# Fitting a helical minibinder to a bacterial response regulator

A site that mixes nonpolar and charged side chains poses a double problem: a binder must cover the greasy surface while compensating any polar groups it takes out of water. The site here, with methionine, leucine and proline among glutamates and arginines, belongs to an alphaproteobacterial DNA-binding response regulator of a two-component system with TorS.

Target sequence: MTADTILVVEDAPESLEMVAGYLEQQGYSCLRAANGAQLRAALQKSQPALIILDINLPDADGIALAHELDLGKRGGLIFLTSRDADEDEINGLEAGGDDYIIKPVNLRTLLARVRNVLRRSGESILTFDGWTLDVIRRELFRPNGQMLELTSGEFNILAALAAQRPQPLSRDFLLDVISNRDPRQVSDHTVDTLVARLRRKMRDGDTEAPIVTVRGLGYALAG

Starting minibinder, 84 residues: MTVDEMFEDAAVKMVEHLRDIYEEAVFVLRAMIRNSENPPTPEDLVNMALFFLQMMVLQLRLYRREFEELERKKEREDRRRGLR

Predicted structure:
Amino acid sequence: MTADTILVVEDAPESLEMVAGYLEQQGYSCLRAANGAQLRAALQKSQPALIILDINLPDADGIALAHELDLGKRGGLIFLTSRDADEDEINGLEAGGDDYIIKPVNLRTLLARVRNVLRRSGESILTFDGWTLDVIRRELFRPNGQMLELTSGEFNILAALAAQRPQPLSRDFLLDVISNRDPRQVSDHTVDTLVARLRRKMRDGDTEAPIVTVRGLGYALAG
Amino acid sequence: MTVDEMFEDAAVKMVEHLRDIYEEAVFVLRAMIRNSENPPTPEDLVNMALFFLQMMVLQLRLYRREFEELERKKEREDRRRGLR
């Protein structure tokens, strides 16, 4: 089976090689373009499954190119930006971008976002509220790319909530998720304790974790 | 943002970026060592470590250029103020 082809468009040679080189190490086939002209040439010769596109190119605005060439309909589209994930600017990207990555590019976040956009049946990369959850690696990433380490119980709860988002999951359901079929040693308070720990780990200053309590029903991931 | 604030921001980003590359290198190398179906040769392990070192070198070159540009910007500001 031919590996998925990813077109990486980035004018800084160091960044271009880091992104493309790492994805090639992960088993993807990459095409490289350093500017808008090279992007156009690559699209005449190939149909990449995913385009990773720097918004700021020396000869073009990447967002304008995405509109002009209808890139969101050609396959997956991820923008690279040097700005914060300012919702006003990102929400203005109605051109069909599937995701974005704030530079400097974190390799784990890059891989998780690429897998999510190229999702196949059975892949388990879940995103919510800017967070990235890699079920295969059992890793959680903040919107800014920072990895948070979770215990097995914390991870299993979060993965279940993310998989069913935004549906509330009962404490009994979550208890089954974290137990090995031995309920004598586990109670509803165990779930509440793990959710509290998870909320504390996920908090970022004044920004609360996206886990909400739905009275009478259990817990859900917001959004 | 002042030039001094830009230096601090770039330095923090550089350190975080290098840490992220290192952590991925450790993850990949450990996964290779644990792979009983296709165990790595010693050469495989060294080559993978070198790959990640090259990625770190590439990023250090990018940050060096950024720091040099910020340093020139500060010198221009100092000359405009007549400071030296």

All complexes described here were modeled, and all binding outcomes were computed rather than measured. The binder met the target with two helices. Each candidate was made from, and compared with, the best design up to that point, called the current lead. Substitutions always refer to the binder.

## 1. E23Y+L62K

Introduced into the starting binder, E23Y+L62K was a predicted setback for binding. E23, on helix 1, had formed a salt bridge and a backbone hydrogen bond with target R108, while L62, on helix 2, had rested against target E14. The candidate could not be placed reliably, so its contacts were unknown. Losing the charge pair may have mattered, but neither substitution was isolated. The starting design remained the current lead.

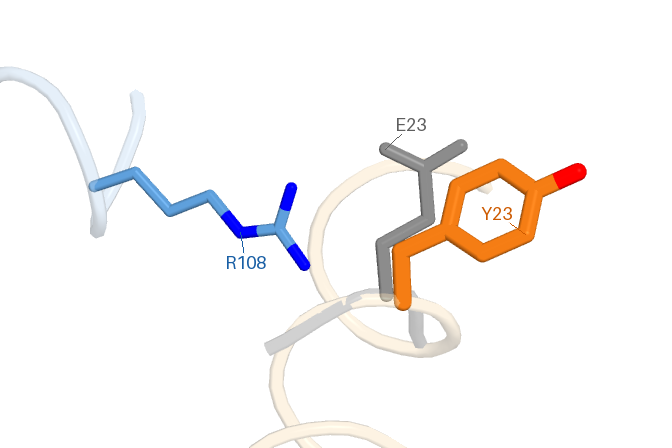
E23Y near target R108, overlaid on the earlier pose, with the old side chain gray, the new one orange and the target residue blue. Only one of the repeated predictions is pictured each time, with dashes for its possible hydrogen bonds; some don't hold up in repeat predictions, and the text doesn't count them.

## 2. R65E

Scoring of R65E placed it about level with the current lead in predicted binding. On helix 2, a salt bridge to target E14 gave way to two neighboring negative charges. The binder shifted: L58 left target E17, H17 gained a hydrogen bond to target N106, and R61 paired with target E14. That replacement bridge may have offset the charge reversal. R65E was not kept.

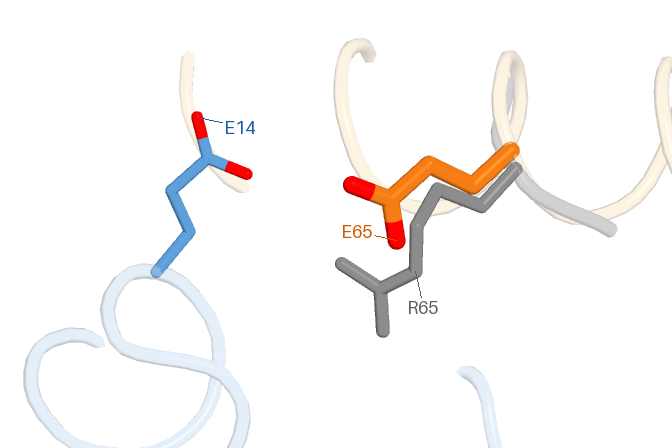
R65E beside target E14, with the old binder overlaid on the new pose.

## 3. K13I

Modeled next was K13I, and it appeared to leave binding essentially unaffected. On helix 1, lysine had lain against target P104, whereas isoleucine lay against target R83. Binder D9 and E66 also gained salt bridges to that arginine. These additional contacts brought no clear net benefit, and the current lead stood.

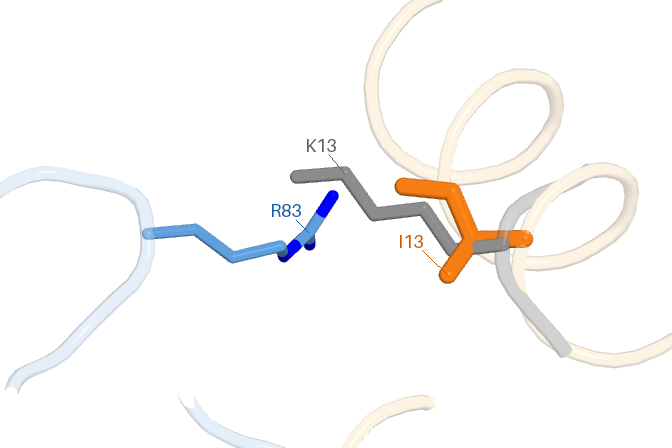
K13I shown with target R83.

## 4. M55V

M55V yielded a binder expected to grip the target less firmly than the current lead. M55, on helix 2, had nestled against target M18, and the valine candidate had no dependable binding geometry. A short, branched side chain plausibly could not reach the nonpolar surface that flexible methionine covered, and valine is also less suited to helices. M55 stayed.

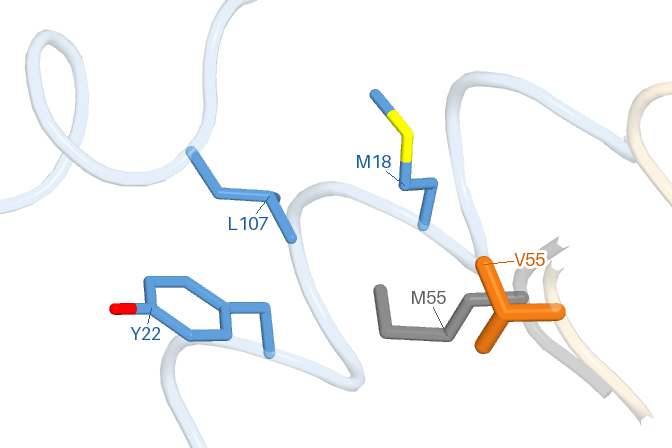
M55V overlaid on the earlier pose, with target M18, Y22 and L107.

## 5. K13R+R61L

Introduced together, K13R+R61L was a predicted improvement for binding. Position 13 moved from target P104 to target R83, despite the like charges, and binder D9 gained a salt bridge to R83. On helix 2, R61 had only grazed target E14, but leucine settled against it, perhaps using the nonpolar stem of the glutamate. Credit could not be divided between the substitutions, and both entered the current lead.

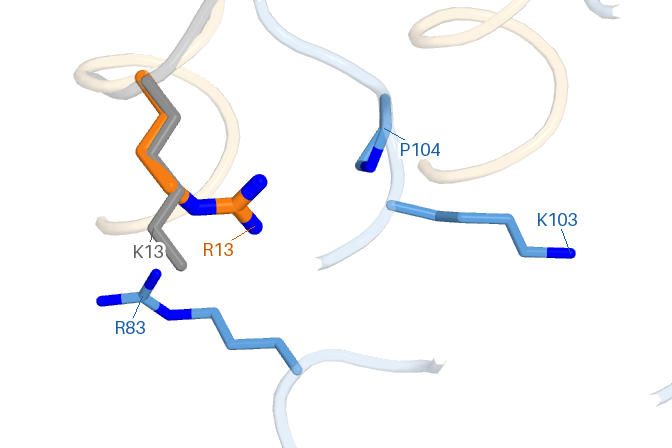
K13R with target R83, K103 and P104.

## 6. Y63L

Scoring of Y63L put its predicted binding below that of the current lead. Y63, on helix 2, had covered target P104, but leucine found no lasting contact, and binder Q59 lost its hydrogen bond to the backbone of target V105. Aromatic rings often stack well on proline, and this one may also have steadied the nearby hydrogen bond. Tyrosine was retained.

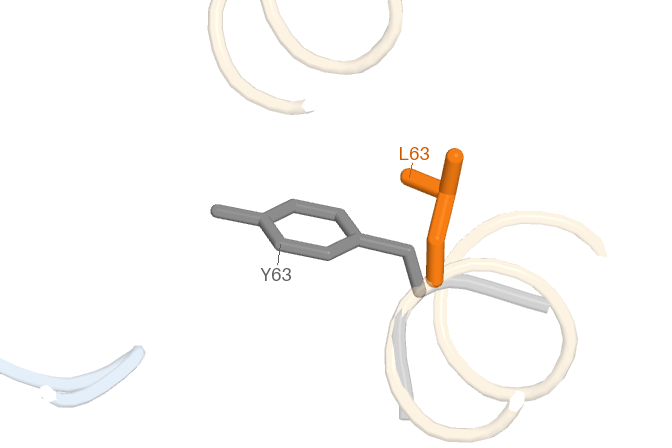
Y63L, with no target residue close enough to be drawn.

## 7. E69R

The substitution modeled here was E69R, and it appeared to enhance binding greatly. E69, on helix 2, had lacked a steady partner on the target. Arginine formed a salt bridge with target D84, binder K73 gained one too, and binder E66 came against target P104. Exchanging a negative charge for a long, positive side chain probably let this stretch of helix engage the aspartate. The candidate became the current lead.

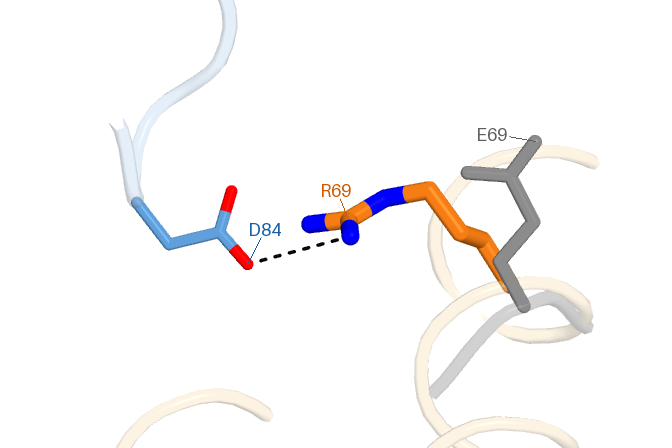
E69R shown with target D84.

## 8. F52Y

F52Y gave a binder predicted to hold the target more firmly than the current lead. The phenylalanine on helix 2 had brushed target Y22 and Q25, and tyrosine made only glancing contact with target Q26. A hydroxyl may suit this polar edge, but the contacts did not explain the gain. F52Y was carried forward.

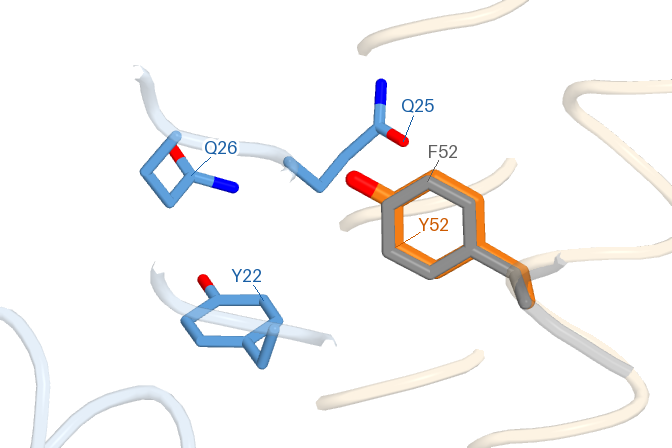
F52Y with target Y22, Q25 and Q26.

## 9. D20E+Y63L

Introduced into the current lead, D20E+Y63L was a large setback for predicted binding. On helix 1, the longer E20 kept the hydrogen bond to target N106 and still touched target R108, but lost the salt bridge to it. Position 63 and binder E66 both lost target P104, although binder H17 gained contact there and E23 reached target L217. Y63L had already hurt an earlier lead on its own, so D20E may have added to the damage, but it was not tested alone. Neither was kept.

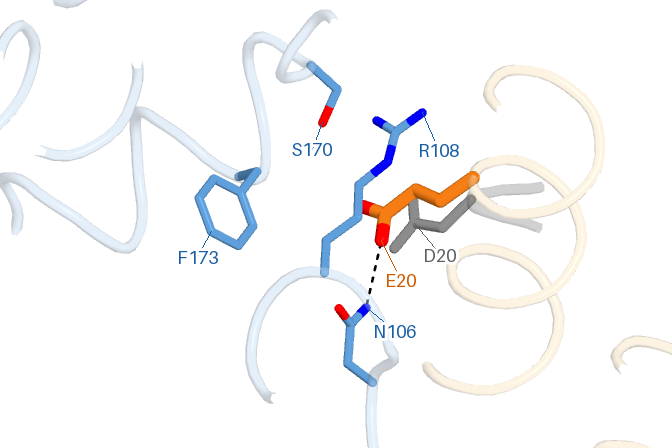
D20E with target N106, R108, S170 and F173.

## 10. Q54K

Scoring of Q54K left it roughly even with the current lead in predicted binding. Q54, on helix 2, had scarcely reached target E17, whereas lysine lay against it and formed a salt bridge. An exposed charge pair often only repays the cost of displacing water and restraining a flexible side chain, which may have been the case here. Q54 stayed.

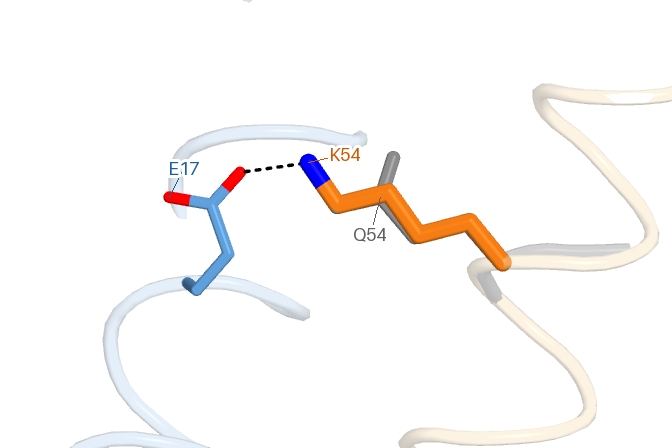
Q54K shown with target E17.

## 11. Q54K+D78E

Modeled as a pair, Q54K+D78E appeared to leave binding much as it was. K54 again bridged to target E17, while position 78, farther along helix 2, had no consistent target contact with either acidic side chain. The outcome matched that of Q54K alone, and the current lead was unchanged.

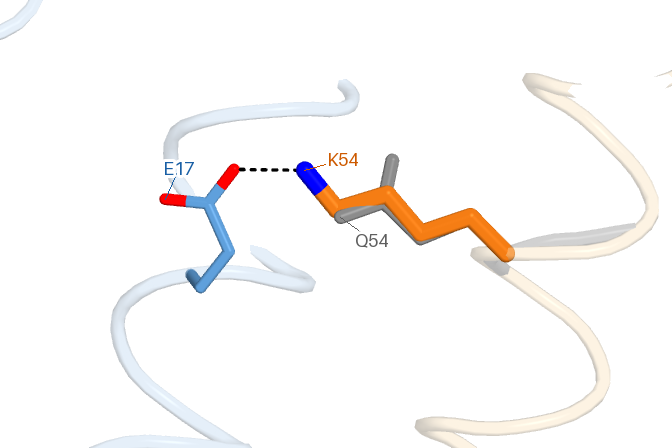
Q54K from the paired candidate, with target E17.

## 12. Y63M

Y63M produced a binder with a weaker predicted grip than the current lead. Methionine touched target P104, as tyrosine had, so the presence of a contact did not account for the difference. A flexible chain was probably a poorer match for proline than a flat, rigid ring. The substitution was dropped.

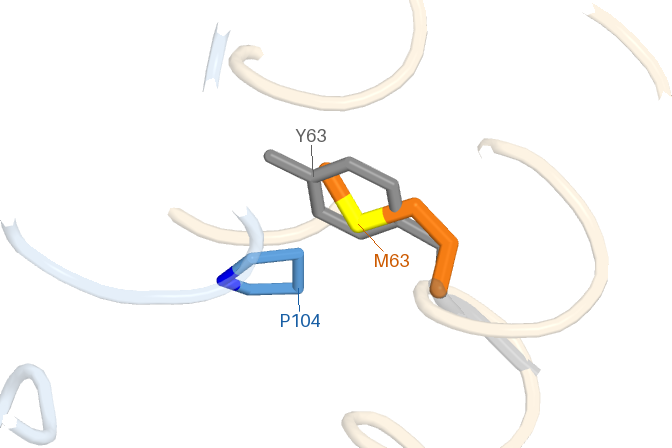
Y63M shown with target P104.

## 13. Q54S

Introduced into this binder, Q54S was a neutral change for predicted binding. Serine gave up the faint contact with target E17 and made no steady new one. Since lysine had also been neutral, position 54 seemed to contribute little. The current lead kept its glutamine.

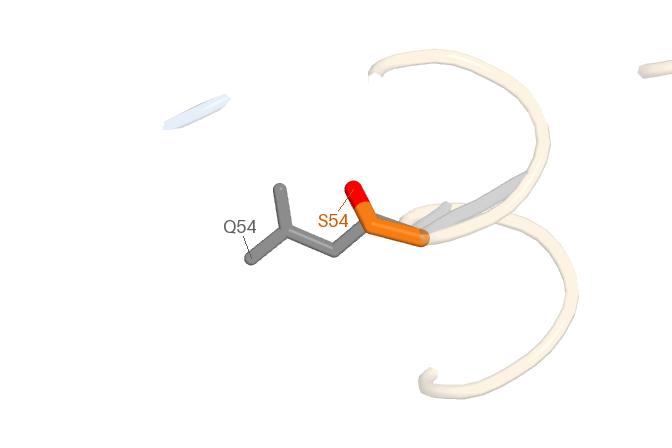
Q54S, with no target residue near enough to be drawn.

## 14. H17Y

Scoring of H17Y ranked it below the current lead for predicted binding. H17, on helix 1, had both touched target N106 and hydrogen-bonded to it. Tyrosine lay against target V105 and N106 without that bond, suggesting that the larger ring fitted this polar spot less well. Histidine was retained.

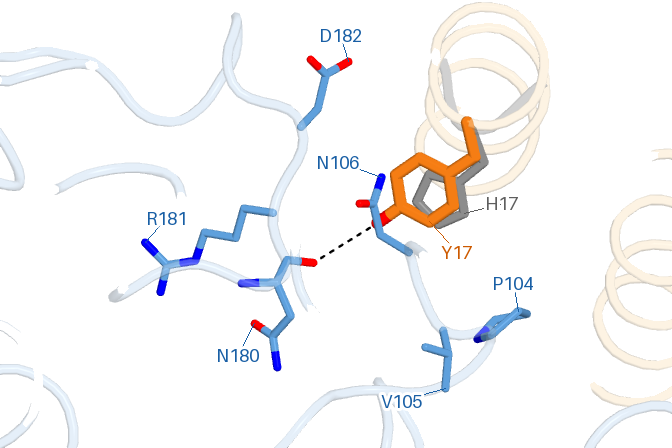
H17Y with target residues including P104, V105 and N106.

## 15. D9E+Q59L

The model in this case carried D9E+Q59L, which appeared to impair binding. On helix 1, E9 preserved the salt bridge to target R83 and added packing against it. On helix 2, L59 still touched target M18, but had no amide to hydrogen-bond with the backbone of target V105. Binder D20 also lost its hydrogen bond to target N106. These losses made Q59L the likelier cause, though it was not isolated. Both substitutions were discarded.

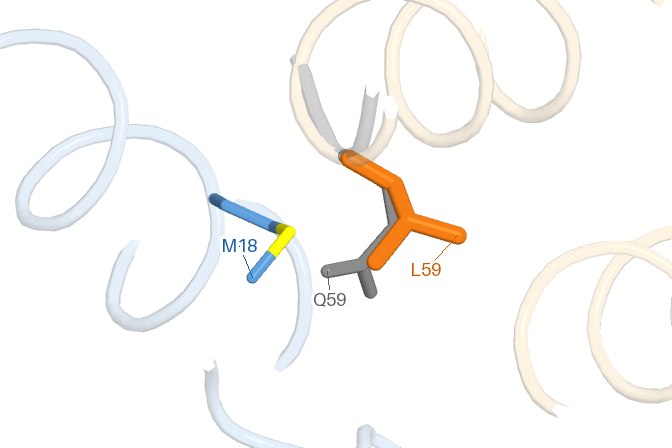
Q59L shown with target M18.

## 16. L62A+Y63W

L62A+Y63W yielded a binder predicted to grip the target more firmly than the current lead. L62 had pressed against target E14, S15 and M18, whereas alanine only skimmed target E14, S15 and P104. Tryptophan maintained the aromatic contact with P104, and binder R65 gained contact with target A12. The smaller residue may have let helix 2 accommodate the larger ring, but their separate effects were unknown. Both were kept.

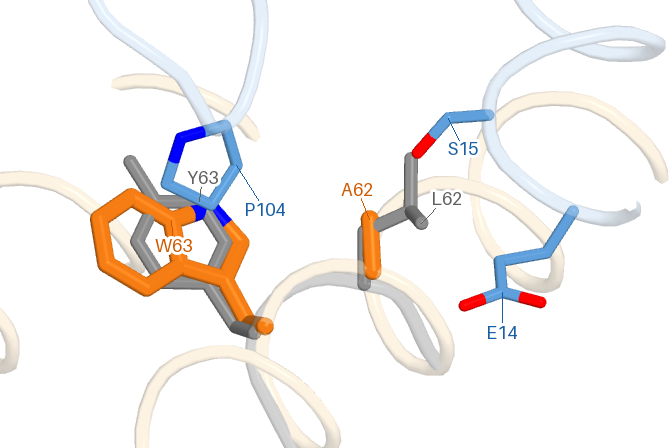
L62A+Y63W with target E14, S15 and P104.

## The resulting design

The best design overall was candidate 16, carrying K13R+F52Y+R61L+L62A+Y63W+E69R. Its predicted binding was far better than that of the starting design, and its interface was modeled with confidence.

Final sequence: MTVDEMFEDAAVRMVEHLRDIYEEAVFVLRAMIRNSENPPTPEDLVNMALFYLQMMVLQLLAWRREFERLERKKEREDRRRGLR

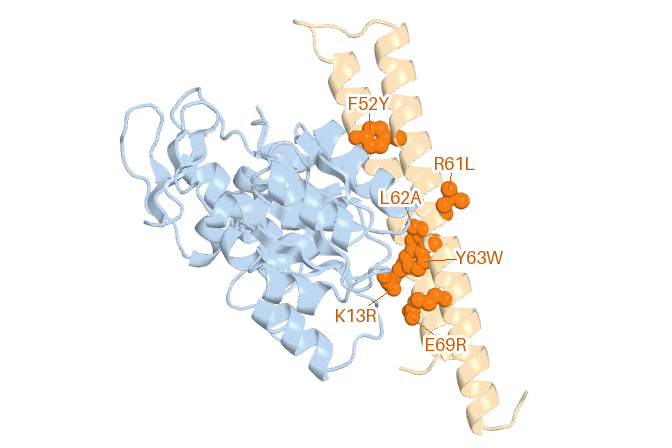
The final complex, with the target pale blue, the binder pale orange and side chains that differ from the start as orange spheres.

## What this target wants from a binder

The predictions favored a nonpolar center. In the final model, binder M55 lay against target M18, Y22 and L107, supported by binder I21, F51 and L58, which were never varied. Position 63 did best with an aromatic ring against target P104, either tyrosine or, together with A62, tryptophan.

Around that center, the favored designs kept specific polar partners: binder Q59 for the backbone of target V105, binder H17 and D20 for target N106, binder D20 and E23 for target R108, and binder E24 for target Y22. The largest predicted gain came from arginine at binder position 69, opposite target D84. Tyrosine at binder position 52 also helped, for unclear reasons, as did R13 and L61 when introduced together.

The predictions argued against valine at binder position 55, leucine or methionine at 63, and tyrosine at 17. Changes to D20, E23 and Q59 also fared poorly, although only in paired substitutions. An added salt bridge was not enough in itself, since the one from binder position 54 to target E17 left predicted binding about the same.